# Side-chain edits in a nanobody against acylphosphatase

Target, acylphosphatase from the pseudomallei group: MSGDDLDERIETYYVRVRGVVQGVGFRHATVREAHALKLRGWVANLDDGSVEAMLQGSAPQIDRMLAWLRHGPPAAHVTEVTFEEHRTDKRFERFQQH

Starting nanobody: EVQLVESGGGVVQPGRSLRLSCAASGFRSRRYVLHWVRQAPGKGLEWIGNIFLSIFIDYNPSLKSLVTISRDDSTNTLYLQMNSLRAEDTAIYYCARSLSWNDDNQLKGLDSWGKGTLVTVSS

The site spans a helical face of the target, including Asp63, Leu66, Ala67 and Arg70, and a neighbouring strand from Val78 to Glu85. The nanobody's CDR1 and CDR2 loops lie mainly on the helical side, while CDR3 follows the strand. Numbering is sequential along each chain and follows no antibody scheme.

All structures and outcomes are computed predictions, with nothing measured in a laboratory. Each mutant is made from and compared with the reference, the best nanobody so far.

## Arginine 30 to glutamine

Arg30 in CDR1 forms a salt bridge with target Asp63. With glutamine, predicted affinity is essentially unchanged, so the starting design remains the reference. Gln30 finds no lasting partner, suggesting that the bridge is dispensable.

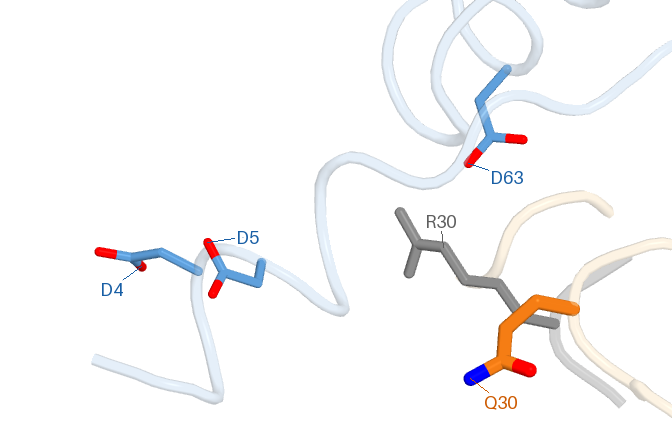
Arginine 30 to glutamine, with the old side chain gray, the new one orange, and target Asp4, Asp5 and Asp63 blue. Throughout, dashed lines are the polar contacts of just the one model drawn; the text follows the consensus of the predictions, so the two can differ.

## Aspartate 103 to leucine

Asp103 in CDR3 rests against target Thr79, and their backbones share a hydrogen bond. Leucine is predicted to improve binding, and this mutant becomes the reference. Both contacts persist, and binder Asp104 now meets Thr79, although binder Trp101 leaves target Glu80. A nonpolar side chain may suit this strand better than a negative charge near Glu80.

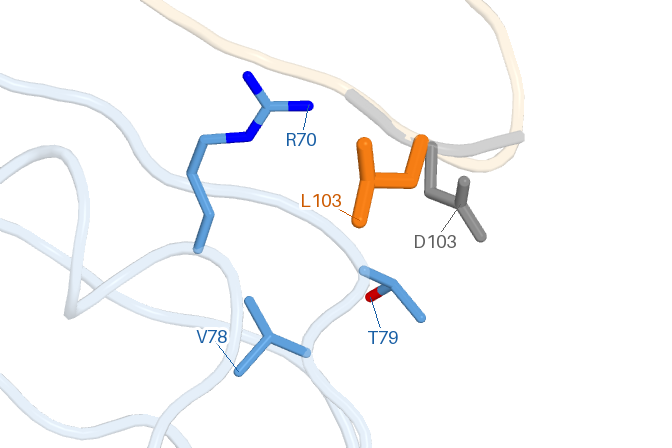
Aspartate 103 to leucine, with target Arg70, Val78 and Thr79.

## Serine 100 to glycine

Ser100 in CDR3 lies against target Thr82. Predicted affinity is higher with glycine, which joins Leu103 in the reference. Gly100 only grazes target Val81, Thr82 and Phe83, while Leu103 gains contact with target Val78. Removing the side chain may let the loop settle closer to the strand.

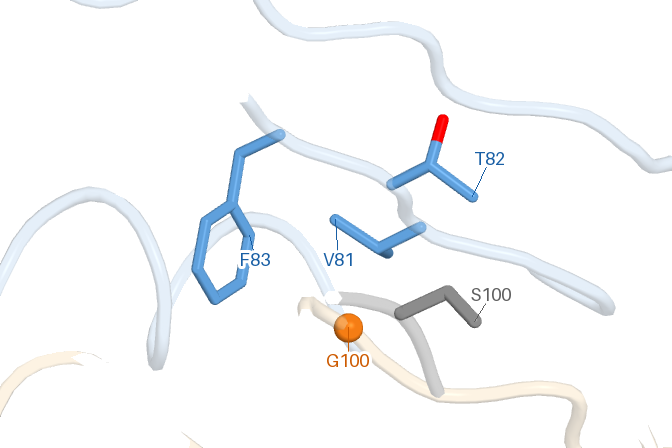
Serine 100 to glycine, with target Val81, Thr82 and Phe83.

## Aspartate 58 to serine

Asp58 in CDR2 makes a salt bridge with target Arg70. Serine is predicted to impair binding, so aspartate stays. Ser58 hydrogen-bonds to Arg70, but a neutral hydroxyl probably replaces the charge pair poorly. Binder Leu99 also loses its packing against target Phe83.

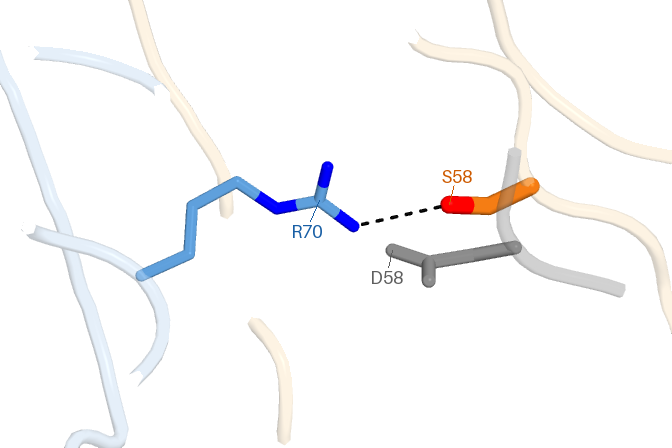
Aspartate 58 to serine, with target Arg70.

## Leucine 103 to aspartate

Leu103 contacts target Val78 and Thr79. Restoring aspartate lowers predicted affinity, and leucine is retained. Asp103 keeps the backbone bond to Thr79 but loses Val78, and binder Asp104 leaves Thr79. A salt bridge from binder Lys108 to target Glu80 returns, apparently without making up for the lost packing.

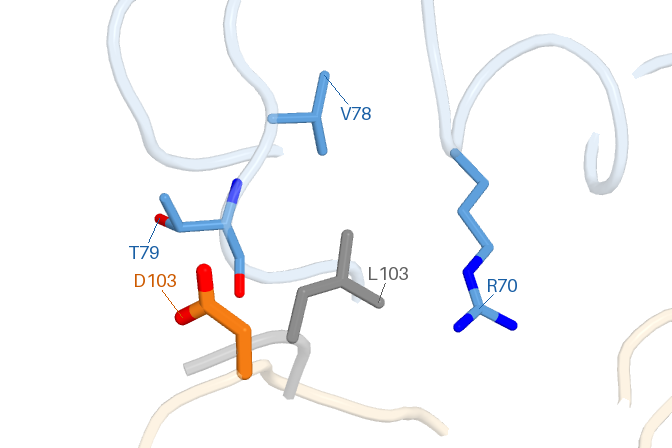
Leucine 103 to aspartate, with target Arg70, Val78 and Thr79.

## Arginine 30 to serine and glycine 100 to aspartate

Arg30 pairs with target Asp63, while Gly100 skims the target strand. Predicted affinity is far lower for this mutant, and the reference stands. The complex cannot be modelled reliably, so contacts offer no explanation. The earlier tolerance of glutamine at 30 casts suspicion on Asp100, though neither edit is tested alone.

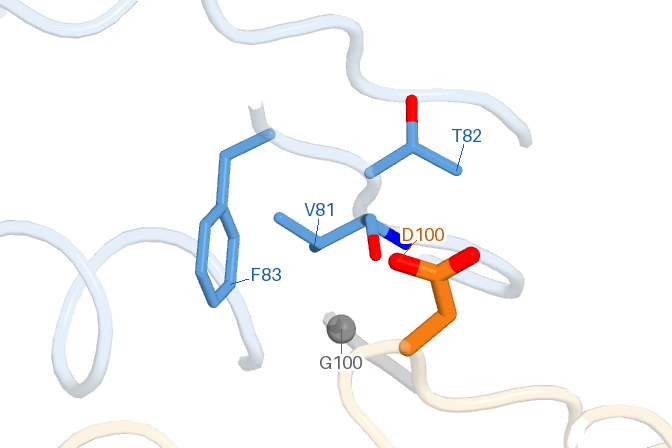
Glycine 100 to aspartate, with target Val81, Thr82 and Phe83.

## Asparagine 102 to histidine

Asn102 in CDR3 makes only marginal contact with target Thr79 and Glu80. Histidine leaves predicted binding about level and is not adopted. Its ring leans on Glu80, a contact that seems to add little.

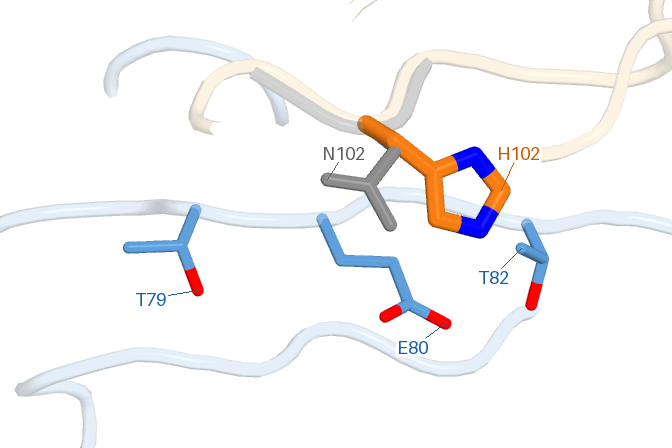
Asparagine 102 to histidine, with target Thr79, Glu80 and Thr82.

## Tryptophan 101 to glutamine

Trp101 in CDR3 sits among target Leu66, Arg70, Val81 and Phe83, with a backbone hydrogen bond to Val81. Glutamine is predicted to impair binding severely and is rejected. Gln101 keeps the backbone bond and hydrogen-bonds to Arg70, but the packing is gone. The large indole probably fills a hydrophobic space between helix and strand that glutamine cannot.

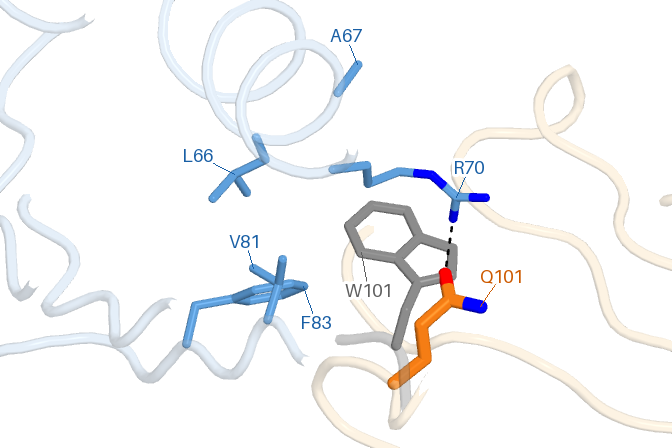
Tryptophan 101 to glutamine, with target Leu66, Ala67, Arg70, Val81 and Phe83.

## Asparagine 102 to glutamine and leucine 103 to glycine

Asn102 scarcely engages the target, whereas Leu103 lies against target Val78 and Thr79. Together the edits give much lower predicted affinity, and neither is kept. Gln102 reaches target Glu80, and Gly103 retains only the backbone bond to Thr79. Lost leucine packing and a looser backbone are plausible causes, although the edits are not separated.

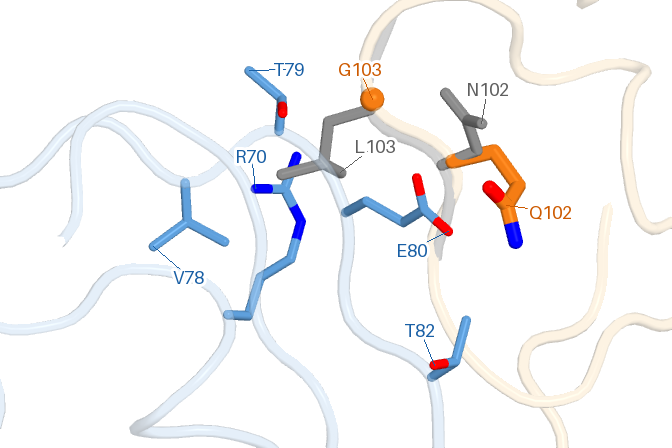
Asparagine 102 to glutamine and leucine 103 to glycine, with target Arg70, Val78, Thr79, Glu80 and Thr82.

## Tryptophan 101 to proline

Trp101 spans the target's helix and strand and bonds to its Val81 backbone. With proline, predicted affinity is far lower, so tryptophan stays. No dependable bound structure emerges. Proline lacks both the aromatic surface and a backbone amide hydrogen, and either loss could matter.

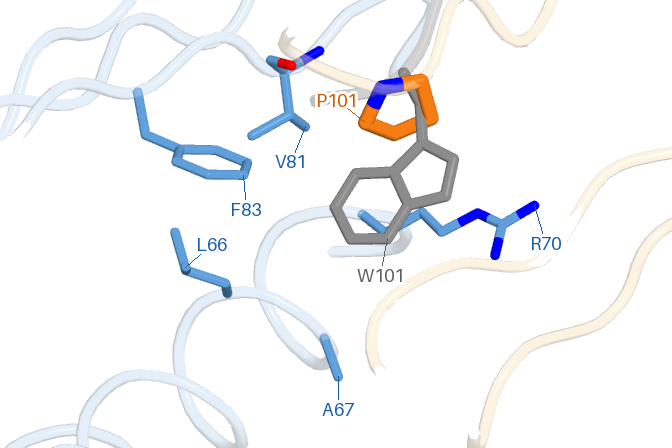
Tryptophan 101 to proline, with target Leu66, Ala67, Arg70, Val81 and Phe83.

## Asparagine 102 to phenylalanine

Asn102 brushes target Thr79 and Glu80. Phenylalanine makes no appreciable difference to predicted affinity, and the reference holds. The ring contacts target Glu80 and Thr82, but as with histidine, extra surface here appears unimportant.

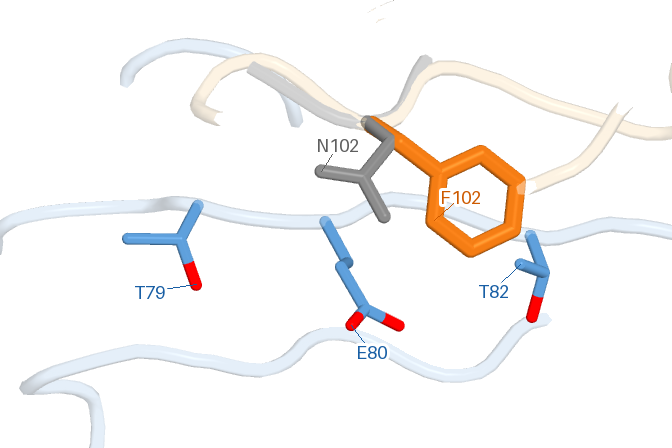
Asparagine 102 to phenylalanine, with target Thr79, Glu80 and Thr82.

## Phenylalanine 56 to tyrosine and tryptophan 101 to glutamine

Phe56 in CDR2 touches target Ala67, and Trp101 lies between the target's helix and strand. The pair is predicted to impair binding greatly and is dropped. Tyr56 still touches Ala67, while Gln101 again trades packing for a hydrogen bond to target Arg70. Gln101 alone causes a large loss, so tyrosine's own effect is unclear.

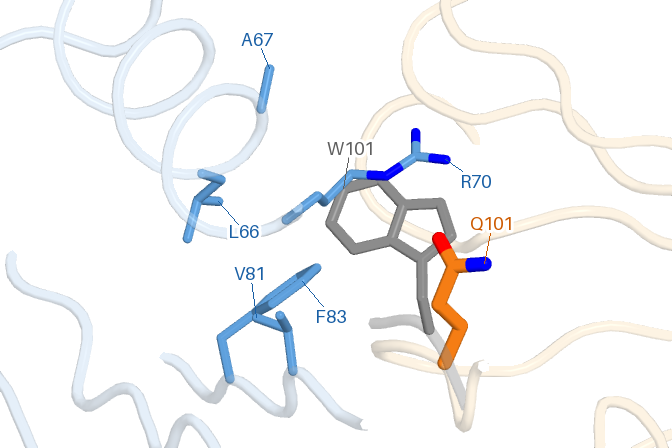
Tryptophan 101 to glutamine, with target Leu66, Ala67, Arg70, Val81 and Phe83.

## Arginine 30 to serine and leucine 103 to aspartate

Arg30 bridges to target Asp63, and Leu103 meets target Val78 and Thr79. This mutant has lower predicted affinity and is set aside. Ser30 has no stable contact, Asp103 loses Val78, and binder Trp101 shifts its packing from target Val81 toward Thr79 and Glu80. The result resembles Asp103 alone, suggesting that serine adds little harm.

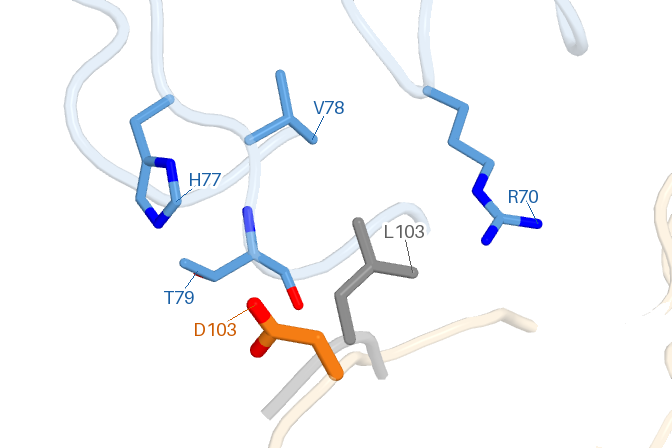
Leucine 103 to aspartate, with target Arg70, His77, Val78 and Thr79.

## Glycine 100 to arginine and aspartate 104 to asparagine

In CDR3, Gly100 sits lightly on the target strand and Asp104 touches target Thr79. Predicted affinity falls steeply, and both edits are discarded. Asn104 preserves the Thr79 contact, while Arg100 meets target Thr82 and forms a salt bridge with target Glu80. These contacts do not explain the loss, though bulk at 100 may strain the loop.

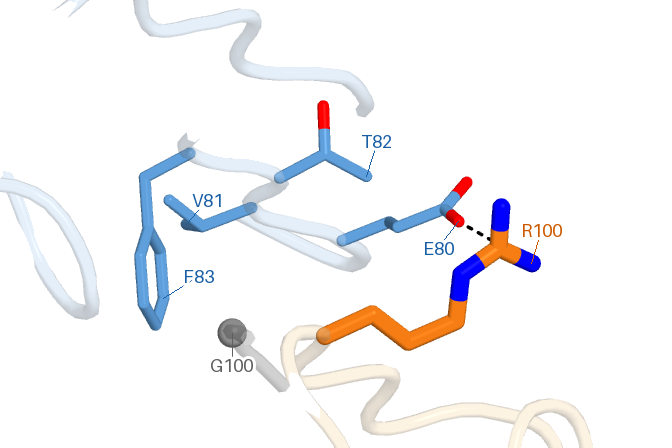
Glycine 100 to arginine, with target Glu80, Val81, Thr82 and Phe83.

## Arginine 31 to glutamine and glycine 100 to lysine

Arg31 in CDR1 forms salt bridges with target Glu11 and Asp63, hydrogen-bonds to target Tyr13 and touches target Ala59. Gly100 has little contact. The edits are predicted to impair binding sharply, leaving the reference unchanged. The nanobody's placement is uncertain, and lost charge pairing, bulk at 100 or both could be responsible.

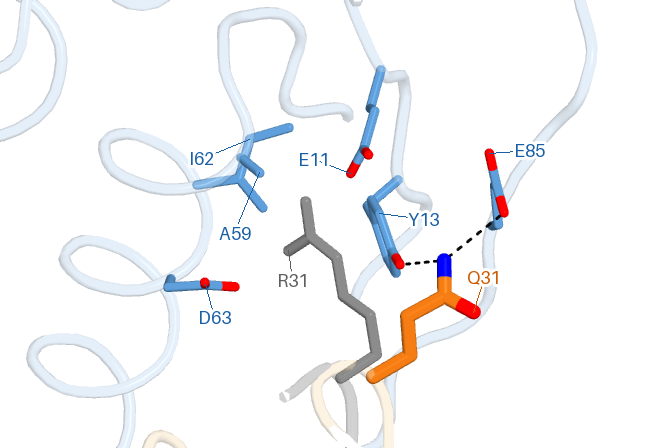
Arginine 31 to glutamine, with target Glu11, Tyr13, Ala59, Ile62, Asp63 and Glu85.

## Glycine 100 to tyrosine

Gly100 just reaches target Val81, Thr82 and Phe83. Tyrosine alone makes predicted affinity far lower, so glycine remains. Tyr100 rests on target Glu80 and Thr82, but binder Leu103 loses target Val78, the contact gained with glycine. A side chain here probably disturbs the loop's fit along the strand.

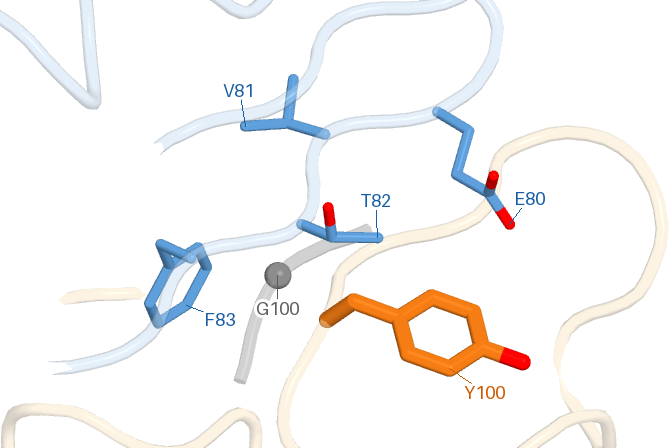
Glycine 100 to tyrosine, with target Glu80, Val81, Thr82 and Phe83.

## Serine 54 to phenylalanine and phenylalanine 56 to isoleucine

In CDR2, Ser54 has no consistent partner and Phe56 touches only target Ala67. The pair is predicted to improve binding greatly, giving a new reference. Phe54 nestles against target Asp7, Ala59, Pro60 and Asp63, and its backbone hydrogen-bonds to Asp63. Ile56 contacts target Leu66, Ala67 and Arg70.

CDR1 also changes partners: Arg30 moves from target Asp63 to Asp7, and Arg31 leaves target Tyr13 and gains a salt bridge with target Glu85. Broader coverage of the helical face probably explains the gain, but neither edit can be credited alone.

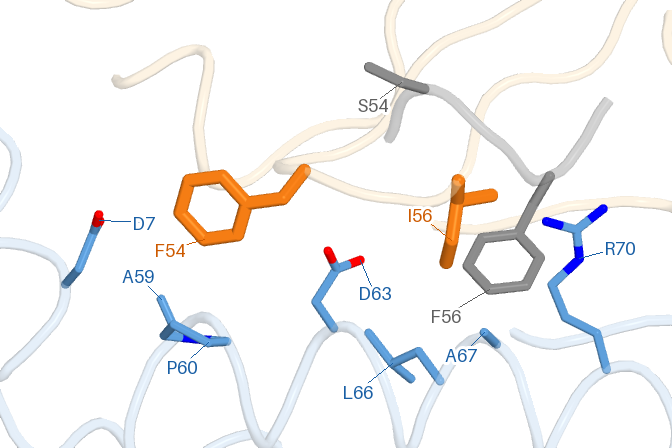
Serine 54 to phenylalanine and phenylalanine 56 to isoleucine, with target Asp7, Ala59, Pro60, Asp63, Leu66, Ala67 and Arg70.

## Isoleucine 55 to valine

Ile55 in CDR2 lies against target Asp63, Arg64 and Ala67, and its backbone hydrogen-bonds to Asp63. Predicted affinity is much the same with valine, which is not carried forward. Val55 keeps only the Asp63 interactions, suggesting that the others contribute little.

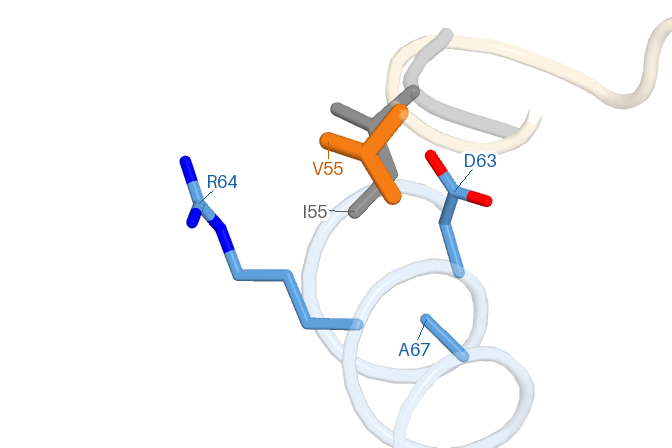
Isoleucine 55 to valine, with target Asp63, Arg64 and Ala67.

## The final design

The best design combines serine 54 to phenylalanine, phenylalanine 56 to isoleucine, serine 100 to glycine and aspartate 103 to leucine. Its predicted affinity is far higher than that of the starting nanobody, and its interface is modelled with confidence.

Final nanobody: EVQLVESGGGVVQPGRSLRLSCAASGFRSRRYVLHWVRQAPGKGLEWIGNIFLFIIIDYNPSLKSLVTISRDDSTNTLYLQMNSLRAEDTAIYYCARSLGWNLDNQLKGLDSWGKGTLVTVSS

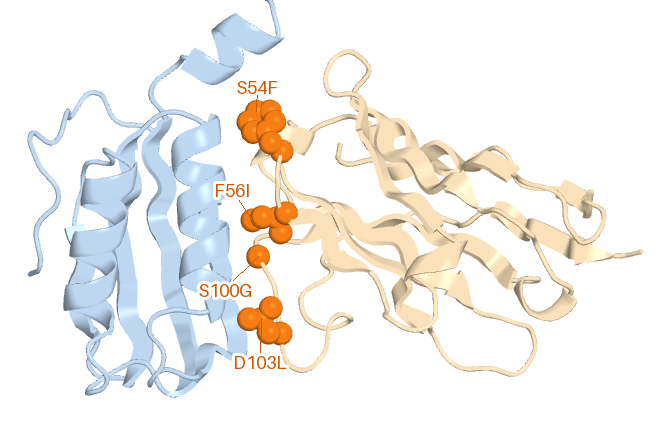
The final complex, with the target pale blue, the nanobody pale orange and side chains that differ from the start as orange spheres.

## What this target wants from a binder

The predictions favor a CDR3 whose backbone pairs with target Phe83, Val81 and Thr79 through binder positions 99, 101 and 103. Tryptophan at 101 bridges helix and strand, leucine at 103 supplies nonpolar packing, and glycine at 100 seems to let the loop fit. On the helical face, they favor hydrophobic Phe54 and Ile56 together, with a negative charge at 58 opposite target Arg70. Binder Arg31 pairs with target glutamates, although its contribution is not isolated.

Binder positions 30, 55 and 102 tolerate the single edits tried. The predictions argue against bulk at 100, glutamine or proline at 101, aspartate and probably glycine at 103, and loss of the charge at 58.